# A three-helix minibinder against a cyanobacterial SH3 domain-containing protein

The starting design is an 83-residue minibinder that rests on an SH3 domain-containing protein from Oscillatoriales.

Starting binder: NEAAIAQAITNALKVILKGSPPEVQEEVMSELAKFMDDMEAKVKEKAKEAKGKGKEAKKEVERLGQRAILLRFSYFELLGALQ

Target: MPQPKIYPHIIPAILAAYTILSSAALANQPPPPDAKGRFYNIDWPTWRVVDRDPRGLNCRRGPGINHSIVTRLRLMTLLTPVTPRRLEVDKDGDPWMEVRLSNGGSCFISANTWYVMPSWEEQGRR

Computed backbone of the complex, before any changes:
Amino acid sequence: MPQPKIYPHIIPAILAAYTILSSAALANQPPPPDAKGRFYNIDWPTWRVVDRDPRGLNCRRGPGINHSIVTRLRLMTLLTPVTPRRLEVDKDGDPWMEVRLSNGGSCFISANTWYVMPSWEEQGRR
Amino acid sequence: NEAAIAQAITNALKVILKGSPPEVQEEVMSELAKFMDDMEAKVKEKAKEAKGKGKEAKKEVERLGQRAILLRFSYFELLGALQ
Repeated sequence: MPQPKIYPHIIPAILAAYTILSSAALANQPPPPDAKGRFYNIDWPTWRVVDRDPRGLNCRRGPGINHSIVTRLRLMTLLTPVTPRRLEVDKDGDPWMEVRLSNGGSCFISANTWYVMPSWEEQGRR
Repeated sequence: NEAAIAQAITNALKVILKGSPPEVQEEVMSELAKFMDDMEAKVKEKAKEAKGKGKEAKKEVERLGQRAILLRFSYFELLGALQ
């Protein structure tokens, strides 16, 4: 049975609502990135991998692409930054955040909205 | 406030989509992904057009970019909720 086509009308209405709401800021909102998508404020408890590259997001020993890869993180993986917040800037001025791994180690990912976004979802809920 | 309203819309969509059949969820999320990608492409195009232009043109590109980021955030929040 074909589905009703009500969803094509709902999507434009939702998107129109976003166009009128884009300028507001509130307390308890995730930290915004800058105009180039970079996160220099990572004071948020949970982050999510949004890198759609099927090979995954490289998580490295240090801040920058010249550091060896510790592991690759799959799309939608939830991440917790190390405590206290550890943000490092590489030689090109790009920010990297250190995240905890399930095995107790840590590694650095590029702190850019292309690769990672803050999330309201809590890690470990089951 | 506008961000709070946008978050409320995202949360309402989570409830609606979670109550929908999987094929409906996939269709809606596919359309949102396409719109997100189109919006990001439009921001890049507008940024090229604004090079060498005045302050108002660059400010419009910034506003469009902020909108695209909000849509991207909402998209991935919805996708995560449906997993």

Binder helices 1 and 2 lie along the target's N-terminal helical stretch, including Y7, I14, Y18 and L21. Helix 3 crosses the target's R48, V50, M76, W114 and M117. All structures here are predictions, and the effects on binding are computed from them, not measured.

Substitutions always refer to the binder. Each mutant is made from the running best and compared with it.

## Helix 1

Problem: What does I5V do in helix 1?

Solution: Predicted binding is about unchanged, and I5 stays. Isoleucine rests against the target's L21, while the shorter valine finds no lasting partner. That contact appears dispensable.

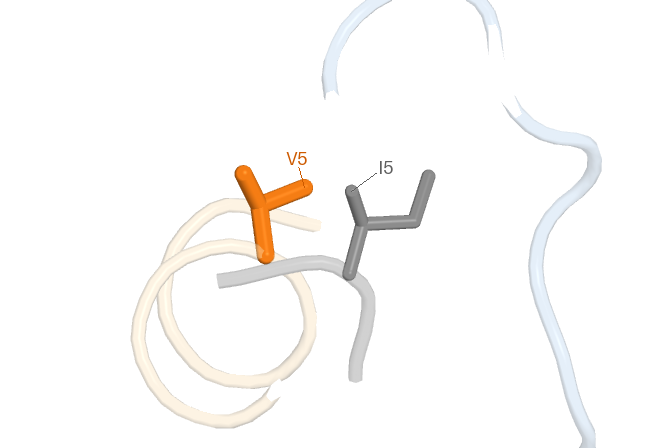
I5V, with the old binder overlaid on the new pose: the old side chain is gray, the new one orange, and target residues, blue in these close-ups, are too distant to appear. These views use one predicted model apiece and draw its polar contacts as dashes; some don't hold up in repeat predictions, and the text doesn't count them.

Problem: How does A6N, one position along, fare?

Solution: The calculation is indifferent, so A6 remains. Asparagine gives up alanine's contact with the target's Y18, and binder S74 loses its hydrogen bond to that tyrosine. A new contact between binder F73 and target P118 may compensate.

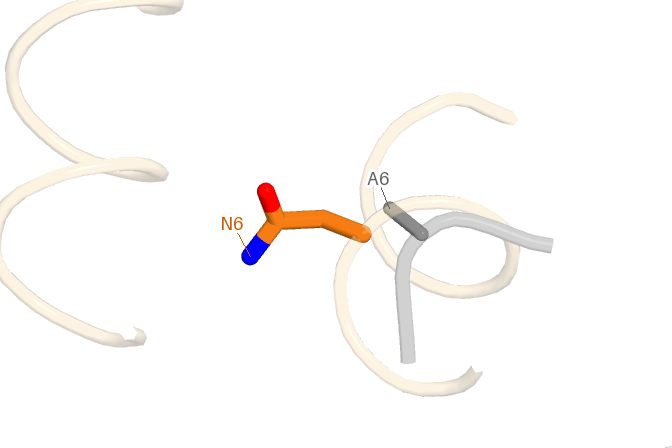
A6N, with the old binder overlaid on the new pose and no target residue near enough to draw.

## The face of helix 3

Problem: What follows from A3V in helix 1 together with R72Q in helix 3?

Solution: The pair is strongly disfavored by the calculation and is dropped. No reliable pose emerges. A3 only grazes the target's Q29, whereas R72 hydrogen-bonds to the backbone of target V50, T113 and W114 and lies against W114 and M117. Glutamine lacks arginine's reach and its array of donors, making R72Q the likelier cause, though it is not tested alone.

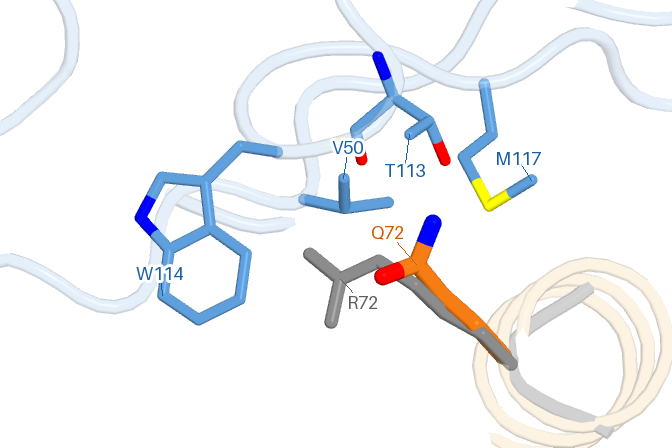
R72Q, overlaid on the earlier pose, with target V50, T113, W114 and M117.

Problem: What about E27Q in helix 2 with F76I in helix 3?

Solution: This mutant is predicted to weaken binding greatly and is set aside. Its placement becomes uncertain. E27 has no regular target partner, but F76 covers the target's V50. A branched isoleucine may be a poor replacement for the flat ring, although the two effects cannot be separated.

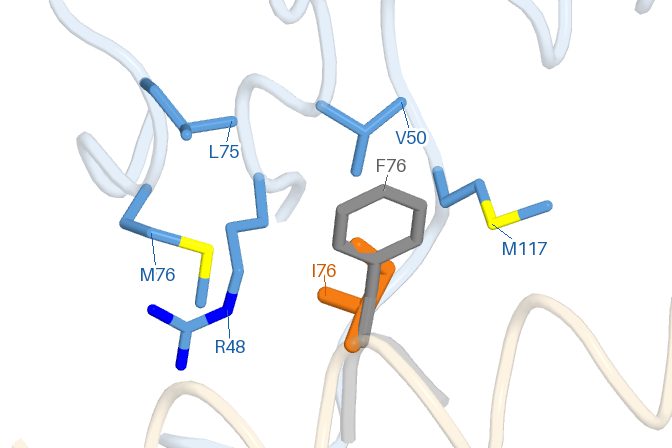
F76I among target R48, V50, L75, M76 and M117.

Problem: What is the effect of E77A in helix 3?

Solution: The calculation strongly disfavors it, so E77 stays. Glutamate forms a salt bridge with the target's R48 and a hydrogen bond with S119. Alanine can offer neither, and the complex no longer settles convincingly. This site seems to need more than a small nonpolar group.

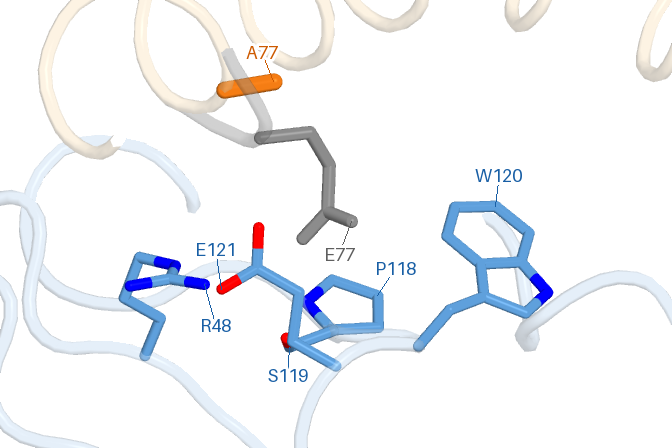
E77A beside target R48, S119 and W120.

## The chain ends and helix 2

Problem: How does E23Y in helix 2 fare with Q83R at the C-terminus?

Solution: Weaker binding is predicted, and neither is kept. Tyrosine reaches the target's P2, where glutamate had no stable contact, but arginine only brushes the target's M76, against which glutamine rested. Binder R72 also loses its hydrogen bond to the target's V50 backbone, which may outweigh the added contacts.

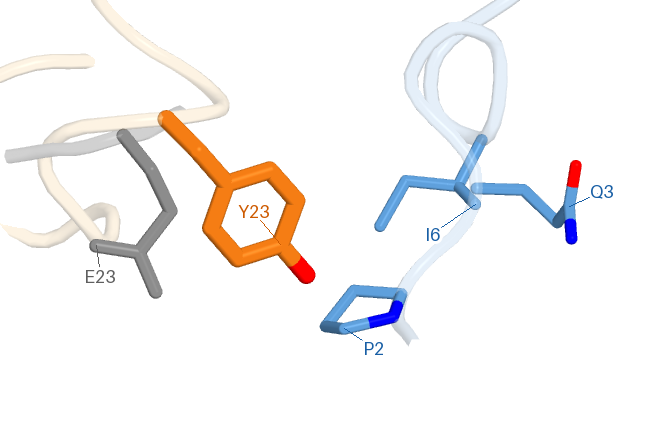
E23Y near target P2, Q3 and I6.

Problem: What happens with N1D at the N-terminus plus E23S?

Solution: The calculation shows no preference, and the running best stands. Residue 1 skims the target around A24 in either form, and serine 23 is as unengaged as glutamate.

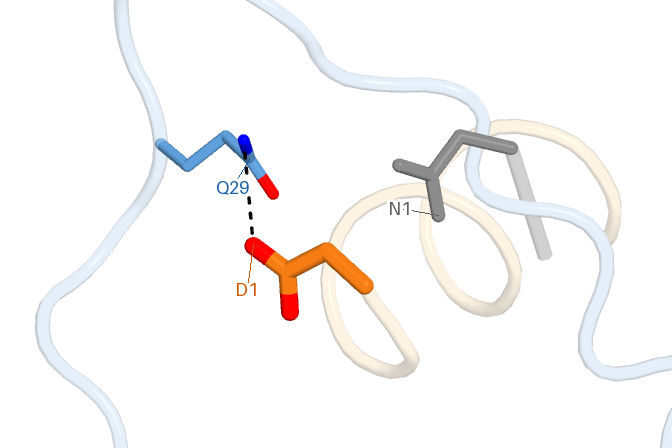
N1D near target Q29, with the old binder overlaid on the new pose.

Problem: And E23D alone?

Solution: Predicted binding holds level, and E23 remains. Aspartate keeps the charge on a shorter side chain, and neither acid holds on to the target.

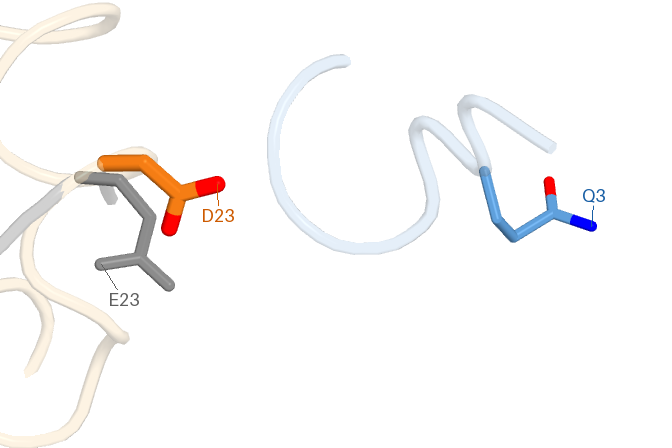
E23D near target Q3.

Problem: What does F35M do in helix 2?

Solution: It is neither favored nor disfavored, and is not adopted. Phenylalanine leans on the target's L15, while flexible methionine just grazes I11. The aromatic ring apparently contributes little here.

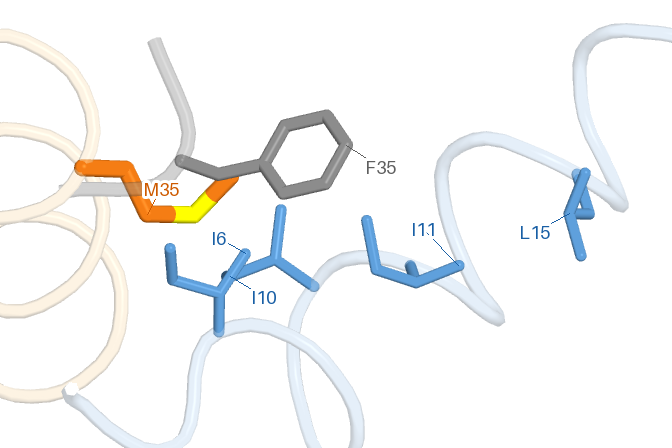
F35M beside target I6, I10, I11 and L15.

## Around the target's W120 and M76

Problem: What results from Q7V in helix 1 with G80T in helix 3?

Solution: A large loss of binding is predicted, so both are discarded. No dependable pose is found. Valine cannot reproduce Q7's hydrogen bond to the target's W120, and threonine adds bulk where G80 passes close to target R48, M76 and E121. Either could be responsible.

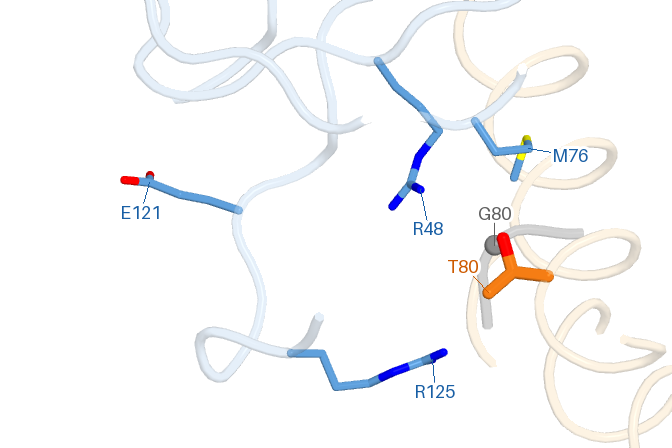
G80T facing target R48, M76, E121 and R125.

Problem: How does F73W in helix 3 compare?

Solution: It is predicted to strengthen binding and becomes the running best. Phenylalanine touches the target's P30 and M117. Tryptophan keeps M117, reaches W120 and hydrogen-bonds to the P118 backbone. The larger ring, with its NH donor, probably suits this proline-rich, aromatic surface better.

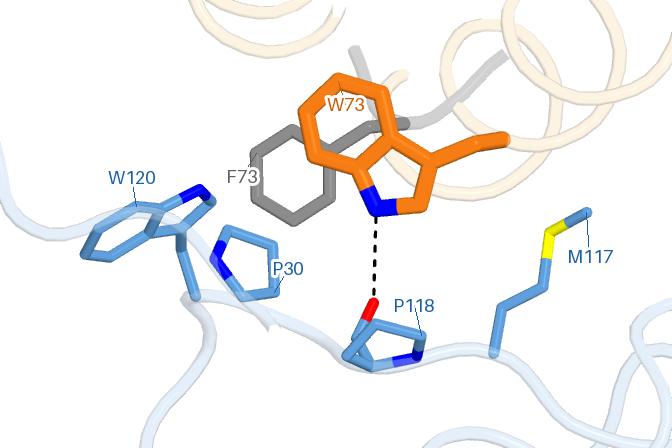
F73W among target P30, M117, P118 and W120.

Problem: With W73 in place, what do D37E in helix 2 and E77K do?

Solution: The calculation disfavors them, and neither is carried forward. Residue 37 keeps its salt bridge to the target's R52. Lysine 77 lies against target M117 and W120, giving up glutamate's links to R48 and S119, and the binder shifts. A positive charge near target R48 is a plausible cause, but the pairing leaves this open.

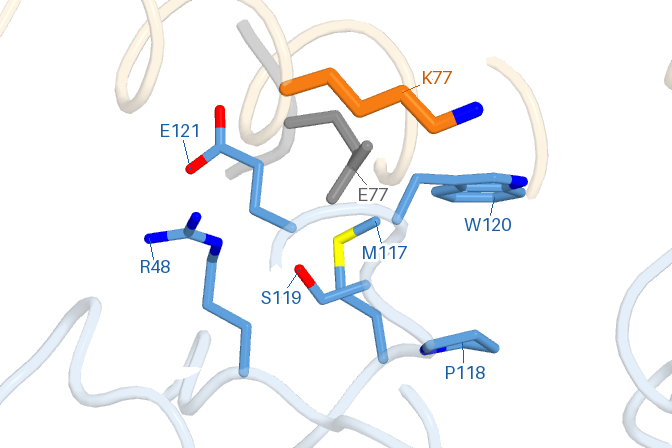
E77K near target R48, M117, S119 and W120.

Problem: What does Q83H change at the C-terminus?

Solution: Little changes in predicted binding, and Q83 stays. Glutamine now only skims the target's M76, and histidine has no consistent contact. Binder W73 gains contacts while R72 loses some, perhaps balancing out.

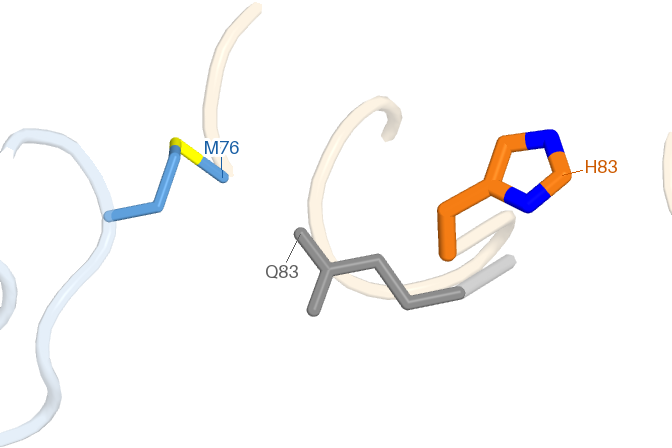
Q83H near target M76.

## Helix 2 beside the target's W114

Problem: What is the effect of K44M?

Solution: The calculation rates it about equal, so K44 remains. Lysine hardly reaches the target's W114, and the more hydrophobic methionine finds no footing there.

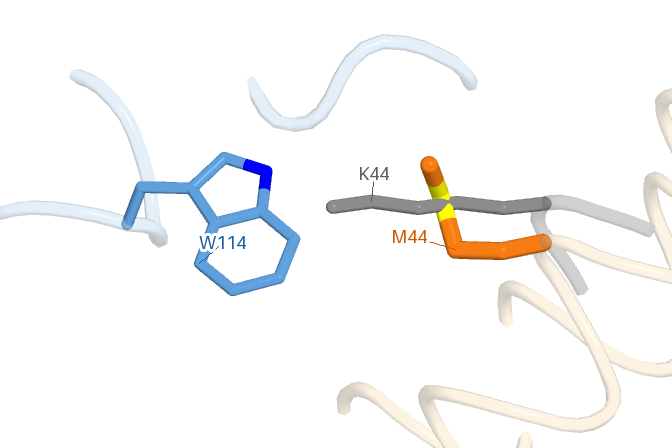
K44M near target W114.

Problem: What about E40P, one turn earlier?

Solution: This substitution is favored by the calculation and joins the running best. Glutamate lies against the target's W114, while proline makes no persistent contact in this mutant. The contacts do not readily explain the gain. Binder R72 is no longer close to the like-charged target R52, so a small adjustment in fit may help. Proline usually disturbs helices, so this is no general recipe.

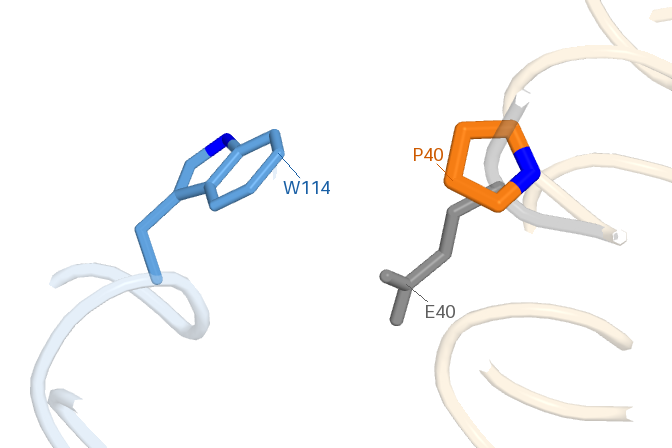
E40P near target W114.

## Helices 1 and 3

Problem: How does Q7H fare in helix 1?

Solution: No clear change in binding is predicted, and Q7 is retained. Glutamine here hydrogen-bonds to the target's Q29 and rests on W120. Histidine both contacts and hydrogen-bonds to W120, so either polar side chain seems adequate.

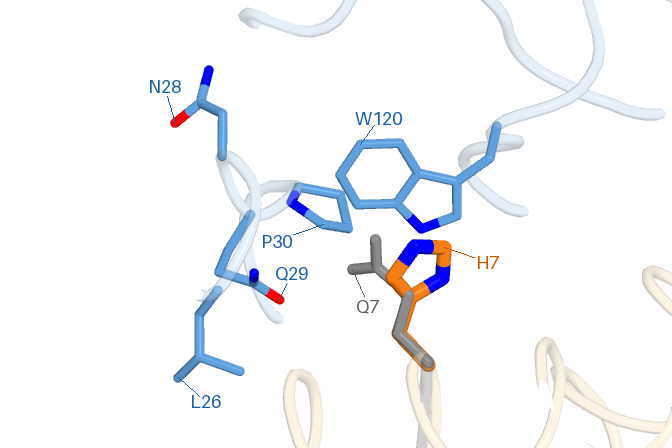
Q7H beside target Q29, P30 and W120.

Problem: What follows from I16V in helix 1 with E77D in helix 3?

Solution: Stronger binding is predicted, and both enter the running best. Valine loses isoleucine's faint touch on the target's A13. Aspartate sits against target W120 without glutamate's salt bridge to R48 or hydrogen bond to S119, so those links are not essential in this design. Binder W73 gains target P30, P33 and F39 while losing its P118 hydrogen bond. Better seating of that ring may explain the gain, but neither substitution can be credited alone.

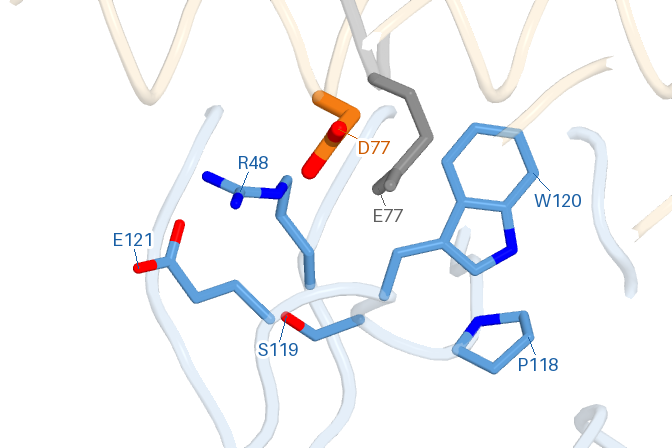
E77D near target R48, S119 and W120.

Problem: What does L79D do in helix 3?

Solution: It is predicted to weaken binding, so L79 stays. Both side chains touch the target's M76, but aspartate puts a charge against a nonpolar methionine, probably at a cost in lost hydration.

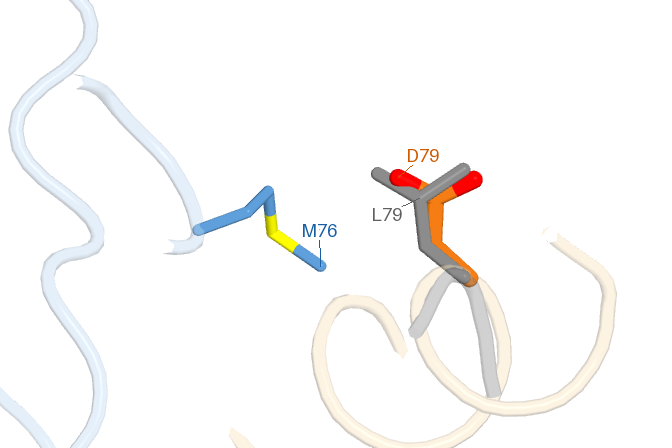
L79D against target M76.

## What the target wants

The overall best carries I16V, E40P, F73W and E77D. It is strongly favored over the start by the calculation, and its interface is predicted with confidence.

Final binder: NEAAIAQAITNALKVVLKGSPPEVQEEVMSELAKFMDDMPAKVKEKAKEAKGKGKEAKKEVERLGQRAILLRWSYFDLLGALQ

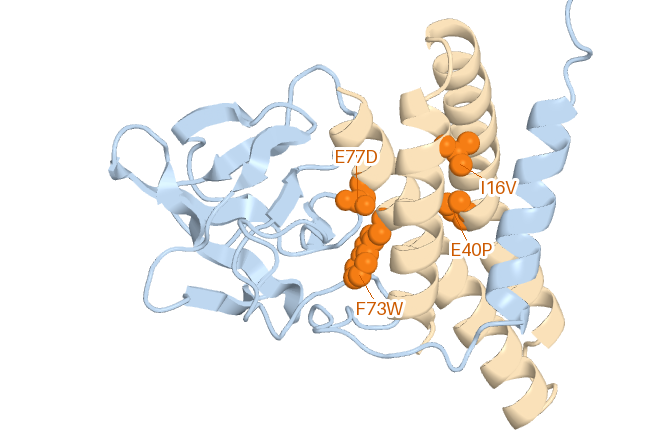
The final complex, with the target pale blue, the binder pale orange and side chains that differ from the start as orange spheres.

The predictions favor an interface centered on binder helix 3. Position 73 does better with tryptophan, which finally spans target P30, P33, F39, M117, P118 and W120 and hydrogen-bonds to T113. Position 79 prefers a hydrophobic side chain against target M76, and position 77 does best with an acid, even without a salt bridge. Arginine 72, bonding to the target backbone, and aromatic F76, over target V50, look worth keeping, as does the tiny G80, though each is changed only in a pair.

Outside helix 3, the favored design keeps a polar residue at 7 beside target W120, an acid at 37 facing target R52, and proline at 40 by target W114. Binder positions 5, 6, 35 and 44 tolerate the substitutions tried, and 23 accepts small polar residues. The calculations argue against alanine at 77 and a negative charge at 79, and less directly against lysine at 77, a shorter side chain at 72, loss of the ring at 76 and added bulk at 80.